Mutations at an antibody interface with DsrE

The binder, an antibody Fv, covers a largely helical surface of the DsrE protein from Aquificota, where a patch of leucine and methionine lies among charged side chains and neighbouring loops.

Target sequence: MAKKKVVSIIKSNPFGWKTFEALRQAVGMALDHQVSVVFMRDGVFALTNWNPNLIGVPSFDKSIEALGMLNARIIVNKECLGDRGITKLKDFGVEIEILSKNEICQIINEAEVVITW

Starting design: VH: QVQLQQSGPRLVRPSQTLSLTCAISGDSVNKRGRFWSWIRQSPSRGLEWLGRTAYISKWSNDYAVSVKSRITVNPDTSRNQFTLQLNSVTPEDTALYYCARSHIDDGLPGDWLFDYWGQGTLVTVSS VL: QSALTQPASVSGSPGQSITISCTGTSSDVGDSDDVNWYQQHPDKAPKVLLYEVSKRASGVSSRFSGSKSGNTASLTISGLQAEDQADYHCSSRLDKKTLVFGGGTKLTVL

Predicted structure:
Amino acid sequence: MAKKKVVSIIKSNPFGWKTFEALRQAVGMALDHQVSVVFMRDGVFALTNWNPNLIGVPSFDKSIEALGMLNARIIVNKECLGDRGITKLKDFGVEIEILSKNEICQIINEAEVVITW
Amino acid sequence: QVQLQQSGPRLVRPSQTLSLTCAISGDSVNKRGRFWSWIRQSPSRGLEWLGRTAYISKWSNDYAVSVKSRITVNPDTSRNQFTLQLNSVTPEDTALYYCARSHIDDGLPGDWLFDYWGQGTLVTVSS
Amino acid sequence: QSALTQPASVSGSPGQSITISCTGTSSDVGDSDDVNWYQQHPDKAPKVLLYEVSKRASGVSSRFSGSKSGNTASLTISGLQAEDQADYHCSSRLDKKTLVFGGGTKLTVL
Repeated sequence: MAKKKVVSIIKSNPFGWKTFEALRQAVGMALDHQVSVVFMRDGVFALTNWNPNLIGVPSFDKSIEALGMLNARIIVNKECLGDRGITKLKDFGVEIEILSKNEICQIINEAEVVITW
Repeated sequence: QVQLQQSGPRLVRPSQTLSLTCAISGDSVNKRGRFWSWIRQSPSRGLEWLGRTAYISKWSNDYAVSVKSRITVNPDTSRNQFTLQLNSVTPEDTALYYCARSHIDDGLPGDWLFDYWGQGTLVTVSS
Repeated sequence: QSALTQPASVSGSPGQSITISCTGTSSDVGDSDDVNWYQQHPDKAPKVLLYEVSKRASGVSSRFSGSKSGNTASLTISGLQAEDQADYHCSSRLDKKTLVFGGGTKLTVL
């Protein structure tokens, strides 16, 4: 299987199953591919300090930690955080890159596969 | 089917090095997302995780604090196996030693869930 | 390092329910969704029973259930059967790079 540059864009809010499923897929792809996960729009709330188990959604912690172990990039849009008044992210113990729209556009332009959620 | 086959001496004298080997079939020691651990069991202490090795972008190791100064876990990709070296053993290191696998996959299980185990090797440390 | 605390032994009669506790600290069991349970019959290696506190491994009966409250995880076996007689071990991530087991519990089916 040829190694590819994959970008997974998470735009949906985390209160449904889309965010968890996107993260599971990203972990699976990161085993064989170069993966970047980009949170934007209401997707950025997934990285705030709240408890998914209270609404029946599995925790994101294991998937985010696995992405860090597999050297996947975890990116959140700076403007989307600002627009939502988010000043602190949950500490997952992995590097999370806060990037501008223009920087994210460059990453998307260099990708071979783009998936949106 | 993944199988882990252990080998190594069953009697080691105090102050010497305990060395064990775990041969892998049905999987690869250098497959990304695989973690290869050594765990021991004694009546007084129960199960005790000792350390692990894994290949992600490079080889990395994690060791339990209690043995960190004495332990080495080494992979051998050419023979598809990994080894335990435990230096300066005392009778307190007498135990049943297991090798075990854990893994990261697309959401199942976790890198701390041991899904395959070796058959166990009882090592006695005695003069 | 501190082992997680389990009762040394538990007993029950066929058909009854029993619970085995696994108590740690806020920094391991309290902080972690990585509490796992293993069943070990005599002269055999442990095998996975539950993972992530309450999820059953493939092929494990629904009679086995798990929960966590505060710093204590619990394994409950309902409808106790003779083949459930075994040792039971819990584990929890101590931090991202290390793991700790409980002392183990011997279950006797009367």

All structures and outcomes here are computed predictions, and none is a laboratory measurement. Binder residues carry H: or L: for the heavy or light chain and are numbered sequentially along each; target residues have no prefix. Each step modifies the current lead, the best design so far.

Step 1, H:S57→D, ranks better and becomes the current lead. Both serine and aspartate hydrogen-bond to N71 from CDR-H2, and the charged group may be the better partner. Nearby, H:I56 gains contact with M69, and H:I104 trades A66 for L70.

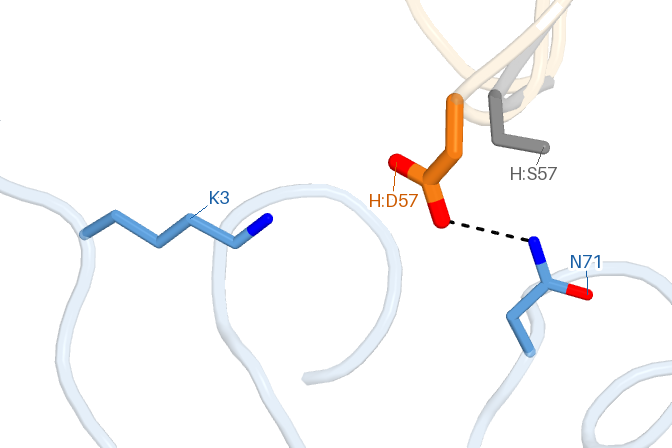
H:S57→D beside K3 and N71, with the old side chain gray, the new one orange and target residues blue. Throughout, dashed lines are the polar contacts of just the one model drawn; the description keeps to bonds found in a majority of the models.

Step 2 combines H:G33→F, H:D57→Y and H:D111→L and ranks far worse. No reliable binding geometry emerges, so contacts cannot explain why. One possibility is that the aromatic rings crowd sites where glycine grazed L31 and L70 and aspartate bonded to N71.

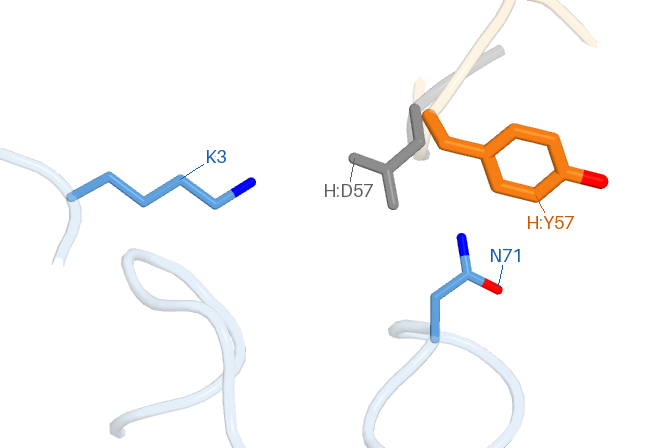
H:D57→Y near K3 and N71, with the variant superimposed on the earlier design's pose.

In step 3, H:D106→M in CDR-H3 is predicted to be tolerated, leaving the current lead in place. Where aspartate only brushes the target, methionine rests against R24 and G28, and its backbone hydrogen-bonds to R24. Losing the salt bridge from L:E52 to K62 may offset this.

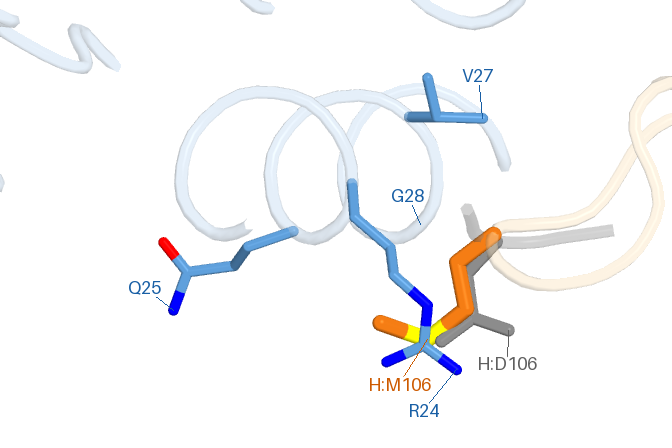
H:D106→M with R24, Q25, V27 and G28.

Step 4 pairs H:D111→P with L:R93→K and ranks better, so both are carried forward. Proline keeps the CDR-H3 contact with M69, and lysine keeps the CDR-L3 salt bridge with E65. H:W112 now also meets M69, and H:R32 lies against L31. Removing a charge beside the nonpolar methionine plausibly helps, although neither mutation is tested alone.

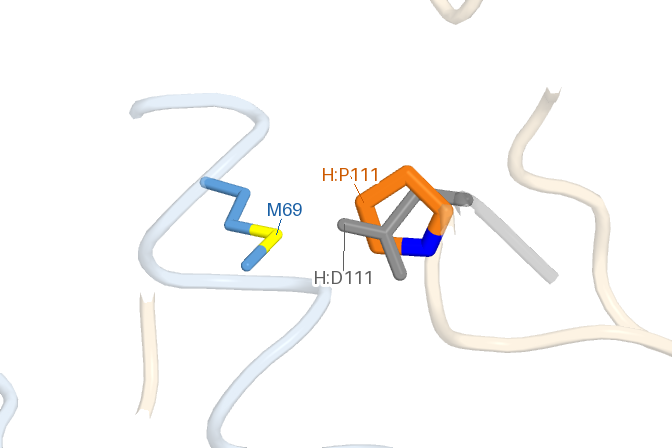
H:D111→P next to M69.

The mutations of step 5, H:D105→F, H:P109→T and L:D34→R, are together predicted to be damaging. Phenylalanine reaches L31, but threonine gives up proline's contact with K62. In CDR-L1, arginine bridges to E65 where aspartate bridged to K62, and it puts a positive charge against that lysine, probably at a cost.

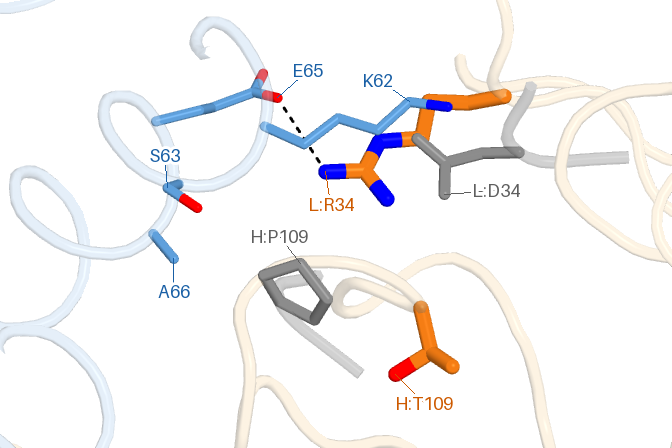
L:D34→R and H:P109→T with K62, S63, E65 and A66.

At the same positions, step 6 introduces H:D105→S, H:P109→D and L:D34→S, and ranks far worse. Neither new heavy-chain residue holds a stable contact, and L:S34 only skims K62. That lysine thus loses both proline packing and a salt bridge, a likely source of the decline.

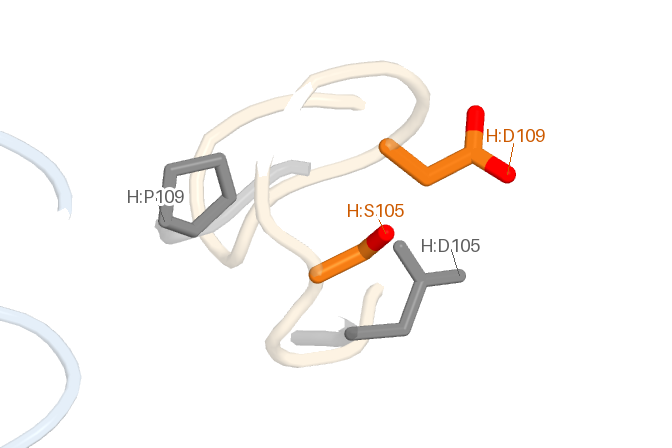
H:P109→D and H:D105→S, with the old binder superimposed on the new pose and no target residue near enough to draw.

Step 7, H:R32→K with H:I56→F, is predicted to be severely damaging. The CDR-H1 arginine hydrogen-bonds to the backbone of A30 and L70 while touching L31; lysine, without the branched guanidinium group, reaches only L70. Phenylalanine lies against M69 and L70 but abandons N71. Either loss could be responsible.

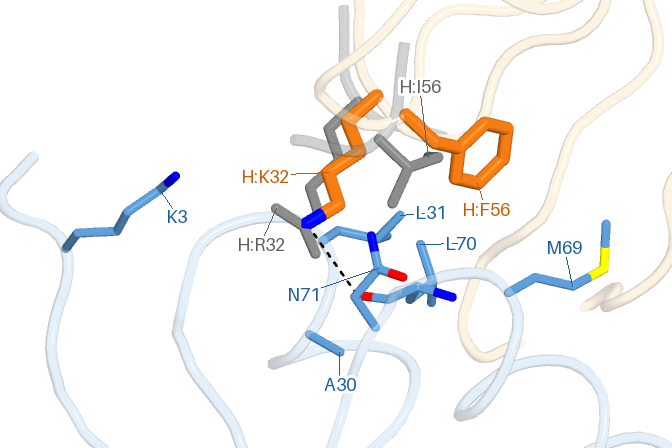
H:R32→K and H:I56→F among K3, A30, L31, M69, L70 and N71.

With H:N30→D, step 8 ranks about the same and is not kept. Neither side chain at this CDR-H1 position engages the target consistently, which fits the lack of effect.

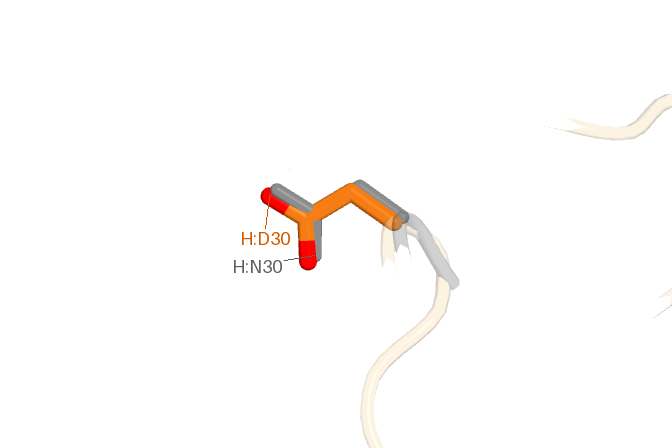
H:N30→D, with no target residue close enough to show.

Step 9 brings together H:R34→V, H:I56→S and H:P111→H, and ranks far worse. Position H:34 has no lasting target contact before or after, serine retains links to L70 and N71, and histidine still meets M69, where H:F35 replaces H:W112. These modest shifts do not account for so large a drop.

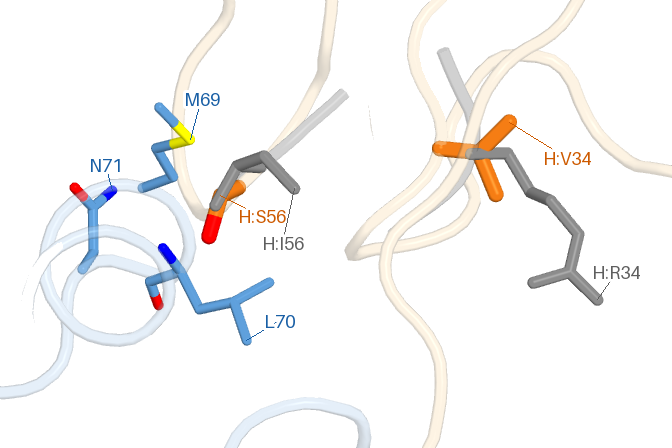
H:I56→S and H:R34→V, shown with M69, L70 and N71.

Step 10 applies H:D106→M to the current lead from step 4, and the ranking is essentially unchanged. Here aspartate forms a salt bridge with R24, whereas methionine offers packing against R24 and G28. The exchange appears even and is not adopted.

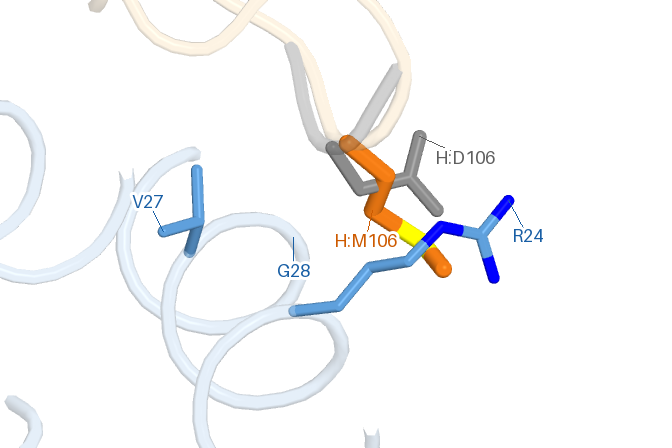
H:D106→M beside R24, V27 and G28.

For step 11, the combination of H:I104→L, L:D34→G and L:K96→S is predicted to be highly damaging. Leucine preserves contact with M69 and L70 and adds A66. The light chain, however, loses salt bridges to K62 and E65 and packing against F92 and G93, making its mutations the likelier cause.

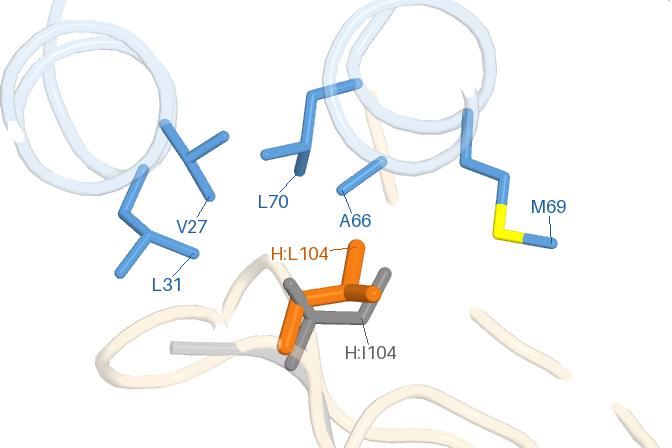
H:I104→L among V27, L31, A66, M69 and L70.

H:D105→T and H:P111→Y, in step 12, rank worse. Threonine stays as marginal to V27 and L31 as aspartate, and tyrosine still touches M69. Elsewhere H:R32 slips off L31 and H:I56 off N71, perhaps because the larger ring shifts the binder.

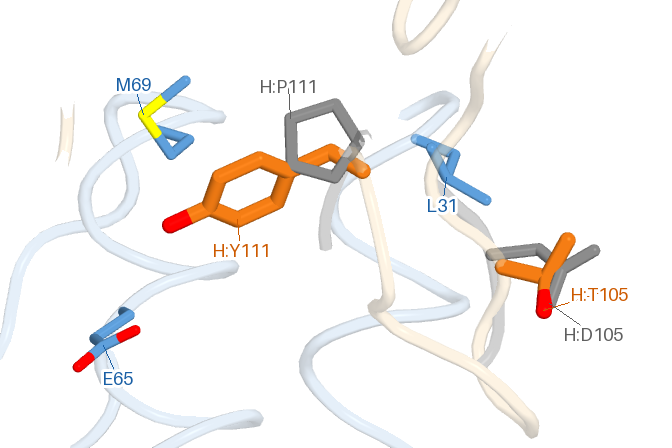
H:P111→Y and H:D105→T with L31, E65 and M69.

Step 13 makes the single mutation H:I56→D, which ranks far worse. Aspartate still contacts L70 and adds hydrogen bonding to N71, but H:D57 loses its own bond to N71, and H:D106 parts from R24. A charge beside nonpolar L70 and acidic H:D57 is probably unfavorable.

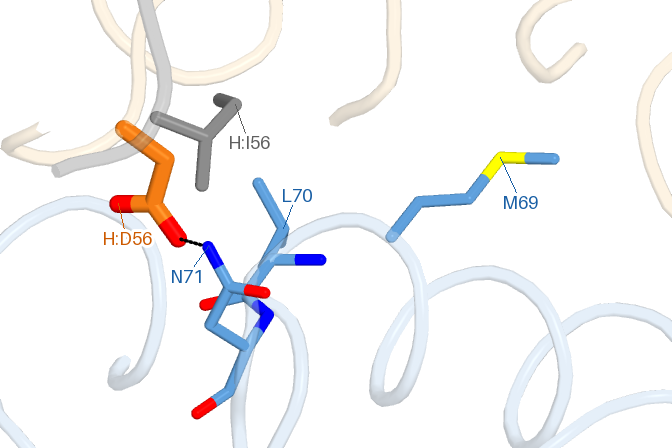
H:I56→D against M69, L70 and N71.

In step 14, H:I56→A, H:D106→M and H:G107→D are jointly predicted to be advantageous and enter the current lead. Alanine keeps the L70 contact and the backbone hydrogen bond to N71, while H:F35 gains M69. Methionine lies against R24, and the salt bridge moves to H:D107, where glycine hardly reached the target. Since H:D106→M alone is neutral, the gain seems to need at least one of the other mutations.

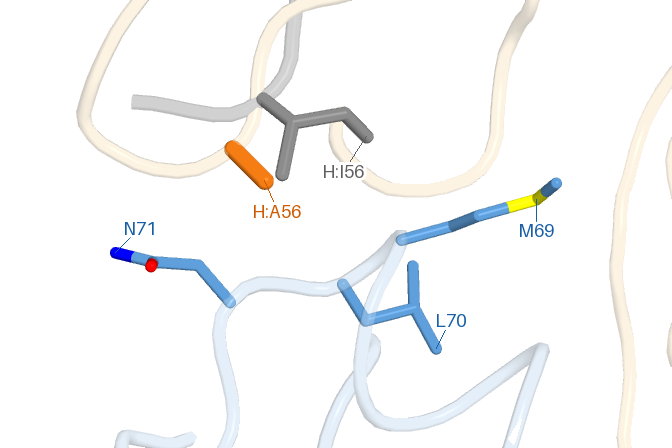
H:I56→A against M69, L70 and N71.

Step 15, comprising H:M106→Y, H:P109→D and L:E52→W, ranks far worse. Tyrosine scarcely reaches R24, aspartate loses proline's contact with K62, and tryptophan in CDR-L2 replaces a salt bridge to K62 with packing alone. Poorer pairing with both basic residues may explain the result.

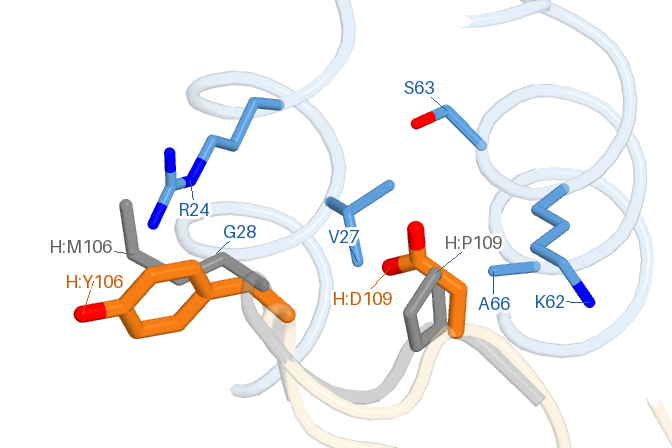
H:M106→Y and H:P109→D with R24, V27, G28, K62, S63 and A66.

The best design overall comes from step 14 and ranks far better than the start, with a confidently predicted interface. It carries H:I56→A, H:S57→D, H:D106→M, H:G107→D, H:D111→P and L:R93→K.

Final design: VH: QVQLQQSGPRLVRPSQTLSLTCAISGDSVNKRGRFWSWIRQSPSRGLEWLGRTAYADKWSNDYAVSVKSRITVNPDTSRNQFTLQLNSVTPEDTALYYCARSHIDMDLPGPWLFDYWGQGTLVTVSS VL: QSALTQPASVSGSPGQSITISCTGTSSDVGDSDDVNWYQQHPDKAPKVLLYEVSKRASGVSSRFSGSKSGNTASLTISGLQAEDQADYHCSSKLDKKTLVFGGGTKLTVL

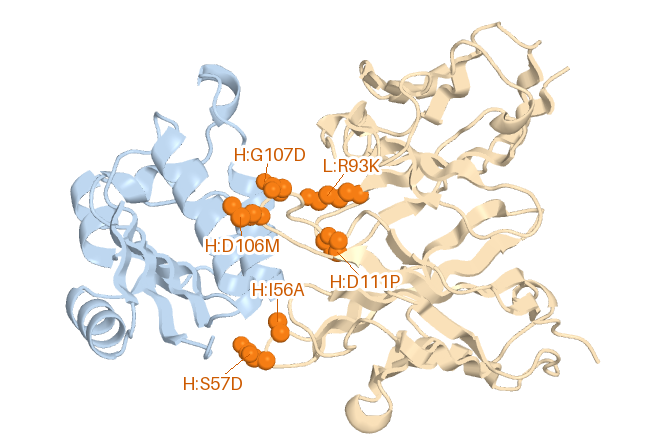
The final complex, with the target pale blue, the binder pale orange and side chains that differ from the start as orange spheres.

The predictions favor a nonpolar cover over M69 and L70, supplied by H:F35, H:I104, H:P111, H:W112 and an aliphatic residue at H:56. Around it, they favor arginine at H:32 to bond with the target backbone, aspartate at H:57 for N71 and K3, and complementary charges: H:D107 for R24, L:D34 and L:E52 for K62, and a basic residue at L:93 for E65. H:M106, H:P109 and L:K96 add packing against R24, K62 and E65, respectively.

The clearest thing to avoid is aspartate at H:56. Designs that strip K62 of its partners, replace H:R32 or put an aromatic ring at H:111 also rank worse, although that evidence comes only from combined mutations.